# Nanobody substitutions against a DUF3599 family protein from Bacillales

Target sequence: MITLYQDCIIIYEIGRDGYGKPIKKNEQFIKCRVKEKYQLVKDKSAKEVVSQLEIIISPDVDVKVDDKVEYEGLEYTIISLKITRNTIGEVVKKVIFV

Starting nanobody (VHH), numbered sequentially along the chain: EVQLQASGGGFVQPGGSLRLSCAASGATDDMNRAGWFRQAPGKEREFVSAISLYGEPYHYYADSVKGRFTISRDNSKNTVYLQMNSLRAEDTATYYCAWRSSYADTGGYDYWGQGTQVTVSS

All structures and outcomes described here came from computed predictions, and no affinity was measured.

## 1. I51P/R100G

The I51P/R100G candidate was a much poorer predicted binder than the starting design and had no reliable pose. In the binder, Ile51 (CDR2) had only grazed target Phe29, whereas Arg100 (CDR3) had formed salt bridges with target Glu27 and Glu75. Glycine removed that positive charge and proline may have distorted the backbone, so either could have contributed.

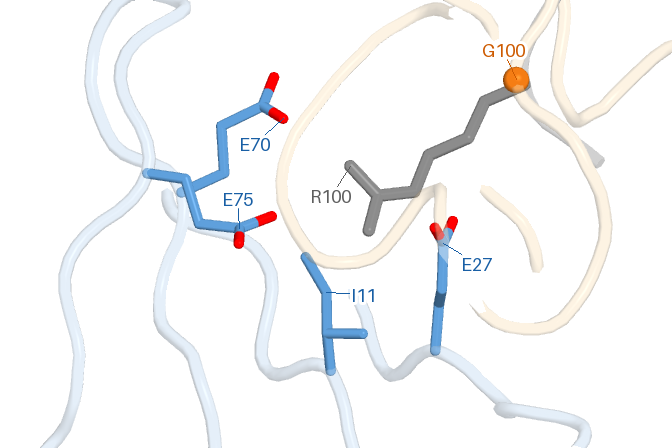
R100G, overlaid on the earlier pose, with the old side chain in gray, the new residue in orange and target Ile11, Glu27, Glu70 and Glu75 in blue. Throughout, dashed lines are the polar contacts of just the one model drawn; the text counts only contacts that most of the models share.

## 2. R33N/A50I/G108V

With R33N/A50I/G108V, the binder was predicted to bind far more weakly. Its Arg33 (CDR1) had rested against target Ile9 and paired with Glu27 and Glu70, a role for which asparagine lacks both reach and charge. Binder Ala50 (CDR2) and Gly108 (CDR3) had lain at the edges of target Phe29 and Glu75, respectively, where branched replacements might have caused crowding. The complex could not be modelled with confidence.

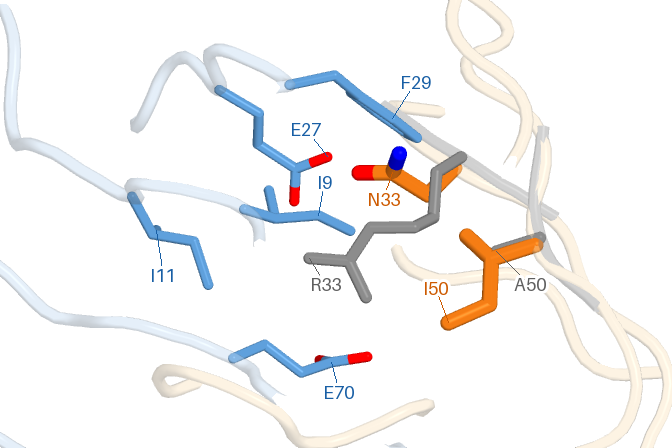
R33N/A50I, superimposed on the earlier pose near target Ile9, Glu27, Phe29 and Glu70.

## 3. R33M/Y103I

R33M/Y103I gave a much poorer predicted binder, with no dependable placement on the target. Methionine could in principle mimic the hydrocarbon stem of binder Arg33, but not its attraction to target Glu27 and Glu70. In CDR3, isoleucine also removed the ring of Tyr103, which had lain against target Ile23 and Lys24.

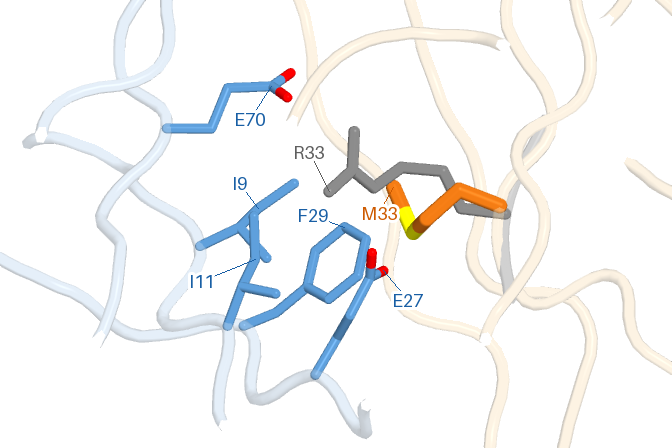
R33M, placed on the earlier pose among target Ile9, Glu27, Phe29 and Glu70.

## 4. S52T/Y58N/H59Y

The CDR2 candidate S52T/Y58N/H59Y was predicted to bind more weakly than the starting design. Binder Ser52 and Tyr58 had packed against target Phe29, and His59 had brushed it. The substitutions may together have spoiled the fit around this ring, but the new pose was too uncertain to show how.

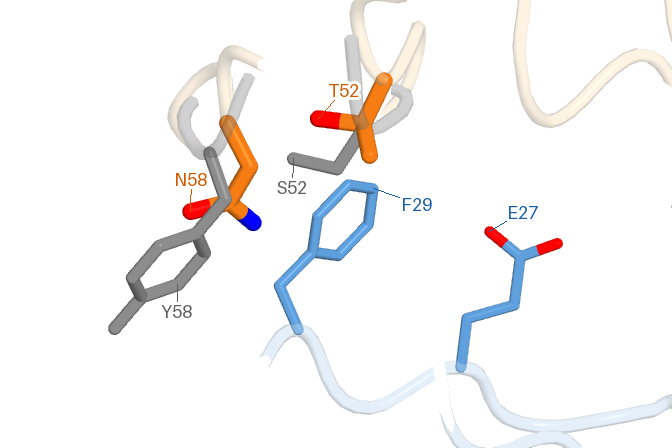
S52T/Y58N beside target Glu27 and Phe29.

## 5. A50D/S52R/Y109N

A poorer predicted binder resulted from A50D/S52R/Y109N. Binder Ser52 had contacted target Phe29, while Ala50 and Tyr109 (CDR3) had only skimmed target Phe29 and Glu70, respectively. Aspartate at position 50 may have been costly, since burying a charge beside a nonpolar ring is generally unfavorable. No trustworthy pose was available to test that inference.

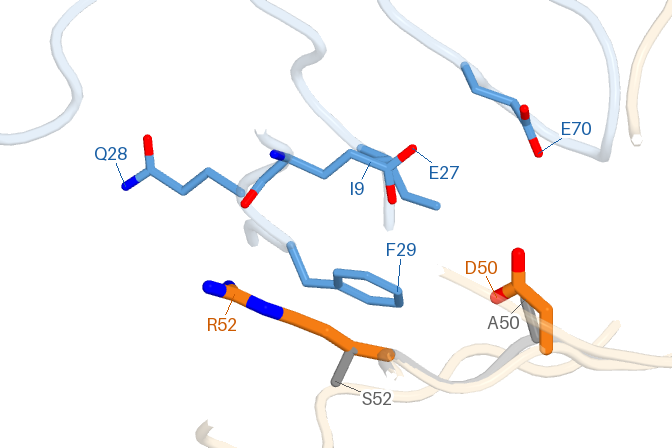
A50D/S52R, overlaid on the earlier pose near target Ile9, Glu27, Phe29 and Glu70.

## 6. R33Y/S102I

Predicted binding was far weaker with R33Y/S102I, and the binder's position was unresolved. Tyrosine could not reproduce the salt bridges from binder Arg33 to target Glu27 and Glu70. Binder Ser102 (CDR3) had touched target Lys24 and shared a backbone hydrogen bond with Lys25. Isoleucine can still make such a bond, so the lost charge seemed the likelier cause.

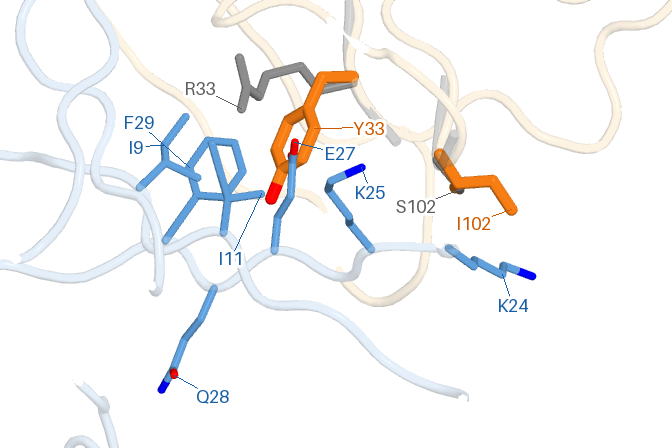
R33Y/S102I, superimposed on the earlier pose with target Ile9, Lys24, Lys25 and Glu27.

## 7. N32H/S52W

N32H/S52W was a much poorer predicted binder. Asn32, in the binder's CDR1, had hydrogen-bonded to the backbone of target Lys25 and leaned on Glu27, while binder Ser52 had met target Phe29. Rigid rings may have been hard to accommodate at these sites, although the model gave no firm pose to confirm a clash.

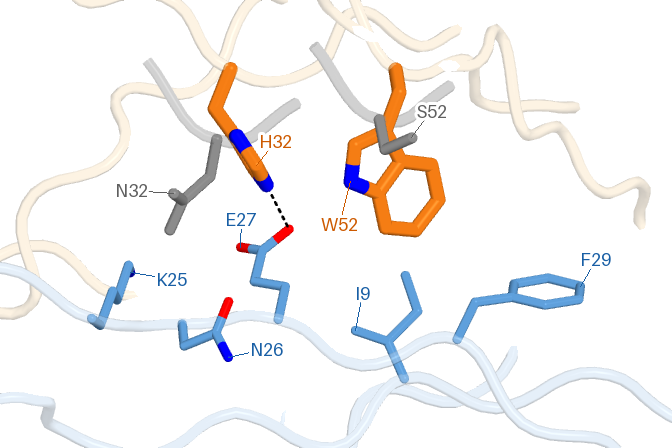
N32H/S52W near target Lys25, Asn26, Glu27 and Phe29.

## 8. D30W/Y54L/A104D

The candidate carrying D30W/Y54L/A104D was predicted to bind much more weakly and could not be placed reliably. The substitutions removed the groups through which binder Asp30 (CDR1) had paired with target Lys24 and binder Tyr54 (CDR2) had bonded to the target Glu27 backbone. They also put a charge at Ala104 (CDR3), whose backbone had bonded to target Lys25. The individual effects could not be separated.

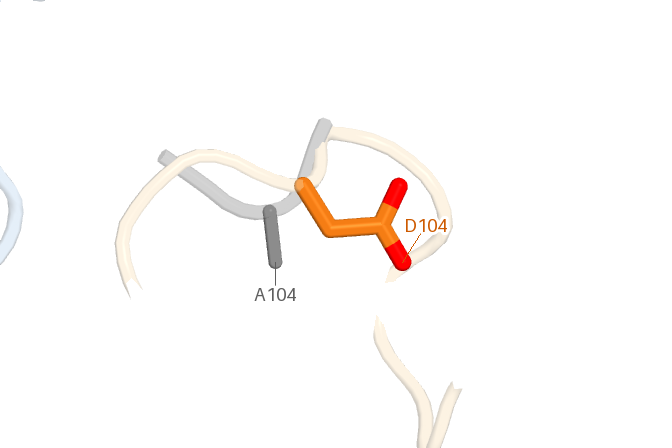
A104D, with no target residue close enough to be drawn.

## 9. Y58R/R100P

Y58R/R100P also produced a far poorer predicted binder, without a credible pose. Arginine replaced the binder ring that had lain on target Phe29. Proline removed the charge linking binder Arg100 to target Glu27 and Glu75 and would have constrained CDR3. The resemblance to candidate 1 suggested that this arginine mattered.

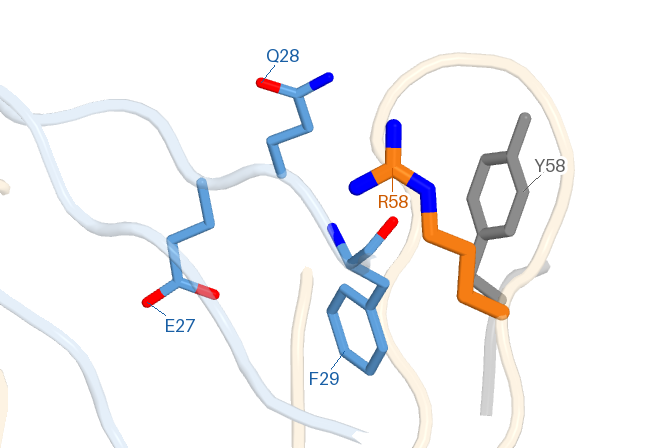
Y58R, placed on the earlier pose beside target Glu27, Gln28 and Phe29.

## 10. R33Q/Y103A/A104L

For R33Q/Y103A/A104L, the prediction was much weaker binding, with no settled pose. Glutamine kept binder position 33 polar but offered no charge to target Glu27 and Glu70. Alanine stripped away the Tyr103 ring that had covered target Ile23 and Lys24, and leucine added bulk where the binder backbone had met target Lys25. Any of these changes could have contributed.

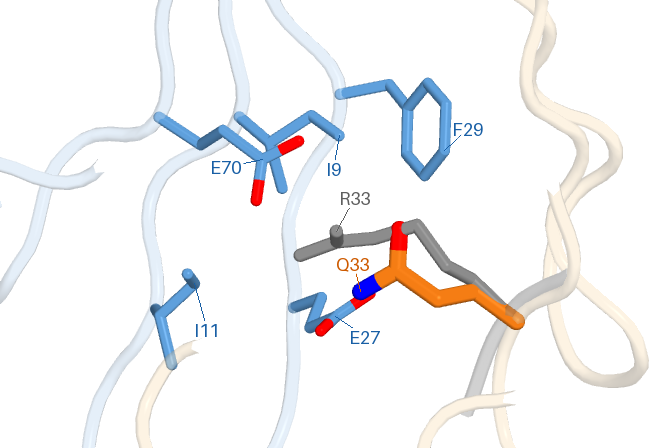
R33Q, overlaid on the earlier pose among target Ile9, Glu27, Phe29 and Glu70.

## 11. R33L/Y103W

The R33L/Y103W candidate was a much poorer predicted binder than the starting design, and its pose was uncertain. Leucine suited target Ile9 chemically but left Glu27 and Glu70 without their partner at binder position 33. Tryptophan preserved aromatic character at the site that had faced target Ile23 and Lys24, but it either failed to compensate or added a penalty of its own.

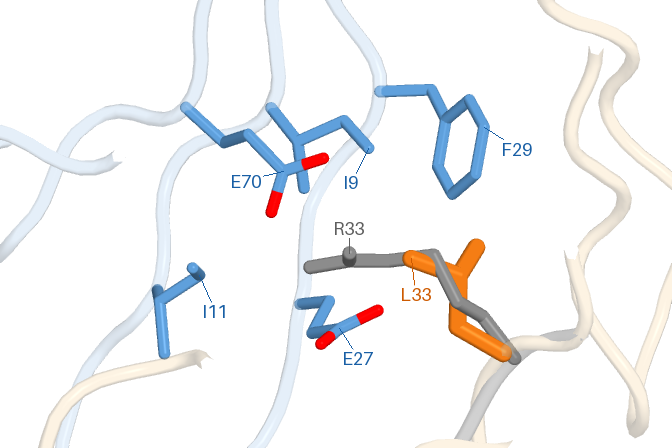
R33L, superimposed on the earlier pose near target Ile9, Ile11, Glu27 and Glu70.

## 12. S52N/R100N/D105M

With S52N/R100N/D105M, the nanobody was predicted to bind far more weakly and had no well-defined placement. Binder Ser52 had touched target Phe29, and Asp105 (CDR3) had made no persistent contact. The most evident chemical loss was at binder Arg100, where short, neutral asparagine could not replace the salt bridges to target Glu27 and Glu75.

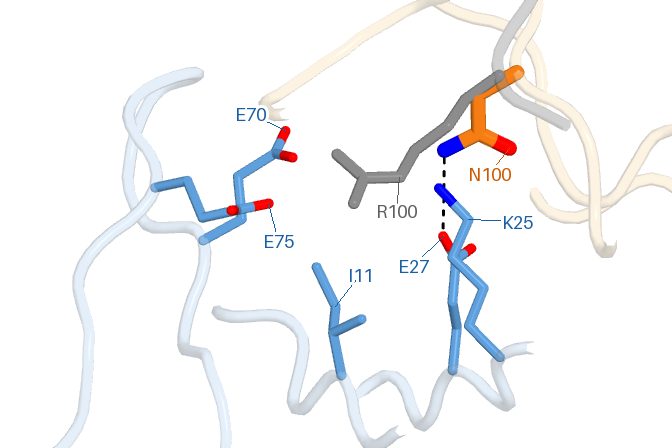
R100N with target Lys25, Glu27, Glu70 and Glu75.

## 13. Y58F/S102I/Y103F

Y58F/S102I/Y103F was a poorer predicted binder. Binder Phe58 kept contact with target Phe29 and reached Ile9, and binder Ile102 preserved the packing on target Lys24 and the backbone bond to Lys25. Binder Phe103, however, only grazed target Ile23, where tyrosine had engaged both Ile23 and Lys24.

Elsewhere, binder Asp30 lost its salt bridge to target Lys24, and Asn32 lost its contacts with target Lys25 and Glu27. Binder Arg100 also came near the like-charged target Lys25. These changes appeared to outweigh the added packing.

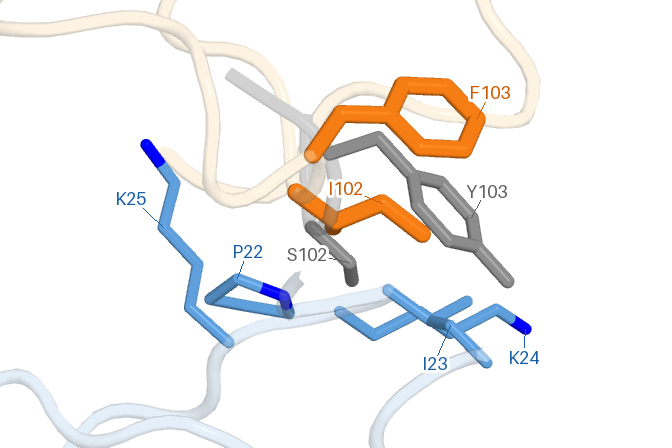
S102I/Y103F alongside target Pro22, Ile23, Lys24 and Lys25.

## 14. N32L/Y58Q/S102Y

N32L/Y58Q/S102Y was predicted to bind much more tightly than the starting design and became the working design. Binder Leu32 still rested on target Glu27 but gave up the hydrogen bond to the Lys25 backbone. Binder Gln58 stayed against target Phe29, while Tyr102 retained the packing on target Lys24 and the backbone bond to Lys25. An aromatic ring can cover a lysine's hydrocarbon stem more fully than serine can, which may have helped.

New contacts arose in the binder framework: Tyr60 packed against target Glu70, the Tyr61 backbone bonded to target Asp7, and Asp63 hydrogen-bonded to target Gln6. Binder Asp30 lost its pairing with target Lys24, and Tyr103 left target Ile23. The binder may have settled into a better overall fit, but no single substitution could be credited.

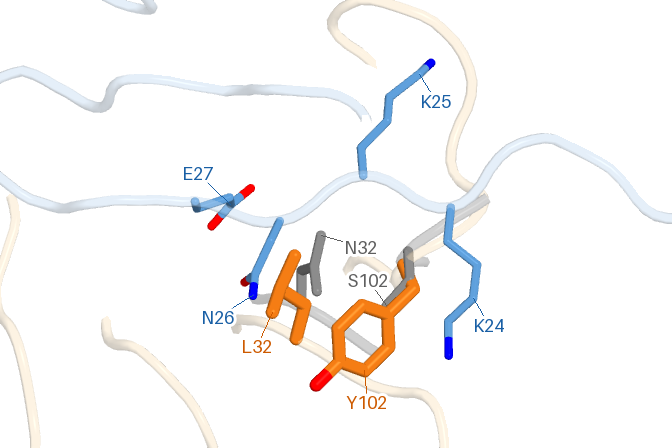
N32L/S102Y beside target Lys24, Lys25, Asn26 and Glu27.

## 15. R33Y/Y103E

Adding R33Y/Y103E to the working design gave a far poorer predicted binder with no reliable pose. Binder Arg33 had contacted target Ile9 and Phe29 and paired with Glu27 and Glu70. Binder Tyr103 had hydrogen-bonded to target Asp17 and lain against Pro22 and Lys24. The candidate thus lost a complementary charge and may have gained a repulsive one near target Asp17.

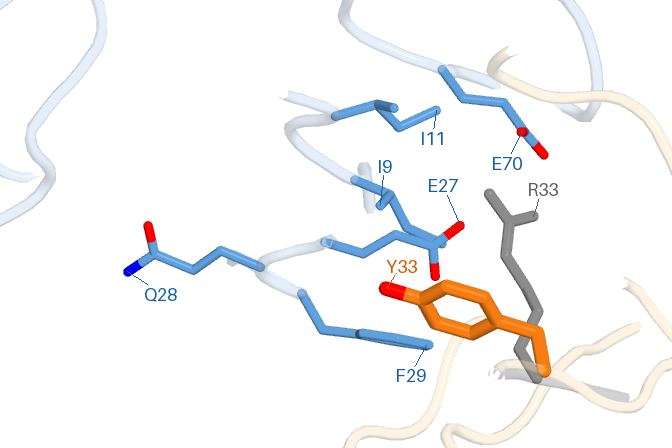
R33Y, placed on the earlier pose among target Ile9, Glu27, Phe29 and Glu70.

## 16. L32I/S52R

The L32I/S52R candidate was a better predicted binder and was carried forward as the working design. Binder Ile32 packed on target Glu27 as leucine had, and Arg52 took over serine's contact with target Phe29, while binder Arg33 lost contact with that ring. Arginine can lie favorably across an aromatic face, but the contacts did not clearly explain the gain. Its presence in candidate 5 had evidently not been an absolute obstacle to predicted binding.

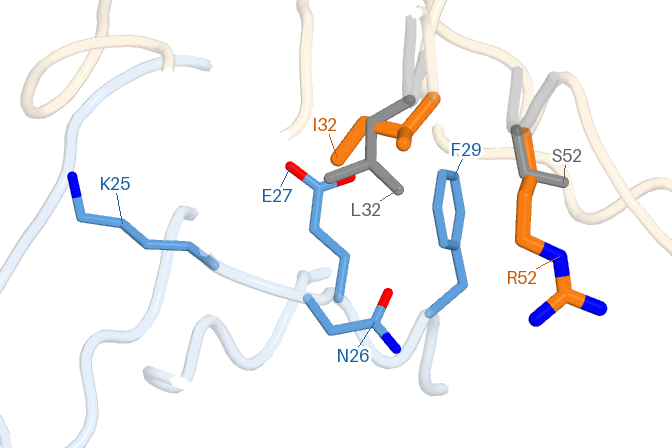
L32I/S52R near target Lys25, Asn26, Glu27 and Phe29.

## 17. R52S/Y54D/Q58E

Predicted binding was essentially unchanged by R52S/Y54D/Q58E, and the working design was retained. Binder Ser52 and Glu58 both stayed against target Phe29. Binder Asp54 made no lasting contact, whereas Tyr54 had hydrogen-bonded to target Asn26. Unless opposing effects cancelled, neither that bond nor arginine at position 52 was essential.

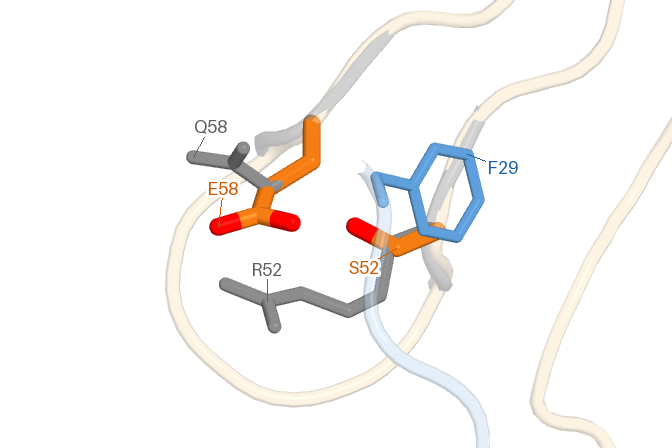
R52S/Q58E beside target Phe29.

## 18. R33D/R100T/G107Y

R33D/R100T/G107Y was predicted to bind far more weakly than the working design, and its pose could not be established. Aspartate reversed the binder charge facing target Glu27 and Glu70, and threonine removed the salt bridge from binder Arg100 to Glu27, probably making this acidic patch repulsive. Tyrosine may also have disturbed CDR3 where the Gly107 backbone had bonded to target Glu75.

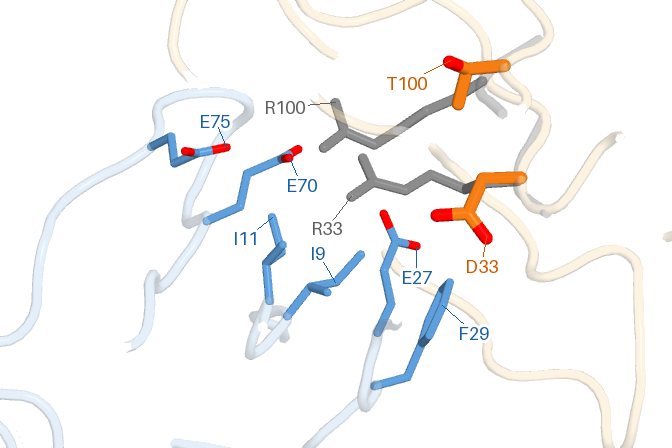
R33D/R100T, overlaid on the earlier pose with target Ile9, Glu27, Glu70 and Glu75.

## 19. I32E/H59R/Y109K

A much poorer predicted binder, with no dependable pose, came from I32E/H59R/Y109K. Binder Ile32 had packed on target Glu27, so glutamate there plausibly set like charges against each other. Binder His59 had only brushed target Asp7 and Phe29, and Tyr109 had skimmed target Glu70. Positive charges at these peripheral sites did not rescue the candidate.

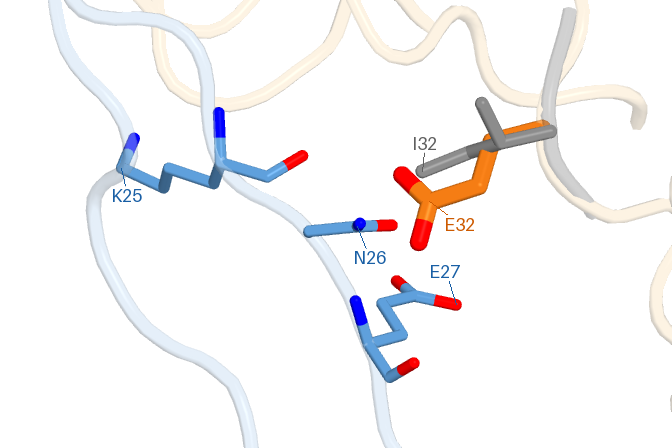
I32E, superimposed on the earlier pose near target Lys25, Asn26 and Glu27.

## The final design and what the predictions favored

Candidate 16, carrying N32I/S52R/Y58Q/S102Y relative to the start, was the best overall. It was predicted to bind much more tightly than the starting design, and its interface was modelled with confidence.

Final sequence: EVQLQASGGGFVQPGGSLRLSCAASGATDDMIRAGWFRQAPGKEREFVSAIRLYGEPQHYYADSVKGRFTISRDNSKNTVYLQMNSLRAEDTATYYCAWRSYYADTGGYDYWGQGTQVTVSS

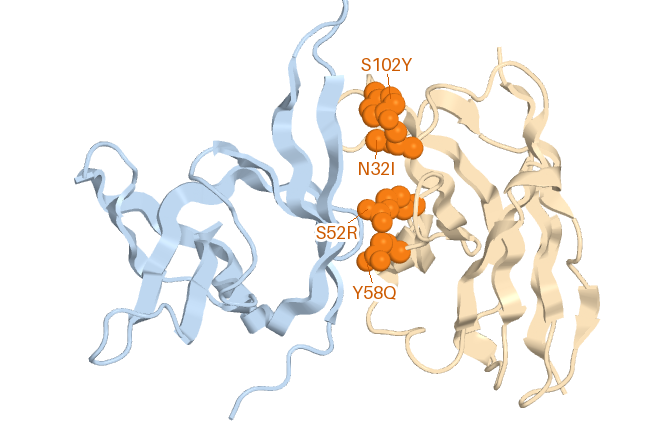
The final complex, with the target in pale blue, the binder in pale orange and side chains that differ from the start as orange spheres.

The predictions most consistently favored long, positively charged side chains at binder positions 33 and 100. Arg33 paired with target Glu27 and Glu70 while resting on Ile9, and Arg100 also paired with Glu27. Every candidate that replaced either was a much poorer predicted binder, although each carried other substitutions too.

In CDR3, the favored arrangement placed Tyr102 and Tyr103 against target Lys24, with Tyr103 also reaching Pro22 and Asp17. No candidate that replaced Tyr103 matched its parent. The binder backbone bonded to target Lys25 at positions 102 and 104, and to target Glu75 at position 107.

The better designs had a branched aliphatic residue at binder position 32, against target Glu27. Around target Phe29, binder position 52 accepted serine or arginine, and position 58 accepted glutamine or glutamate.

The framework contributed contacts that no substitution tested directly. Binder Phe47 lay on target Glu72 and Gly73, and Tyr60 spanned target Asp7, Ile9, Phe29 and Glu70. Binder Tyr61 and Lys66 engaged target Asp7, while Asp63 bonded to target Gln6 and Tyr71.

Overall, the predictions favored keeping this framework surface, Arg33, Arg100 and the tyrosines at positions 102 and 103. They argued against neutralizing those arginines and, more tentatively, against acidic residues facing target Glu27 or Asp17 and proline in the binding loops.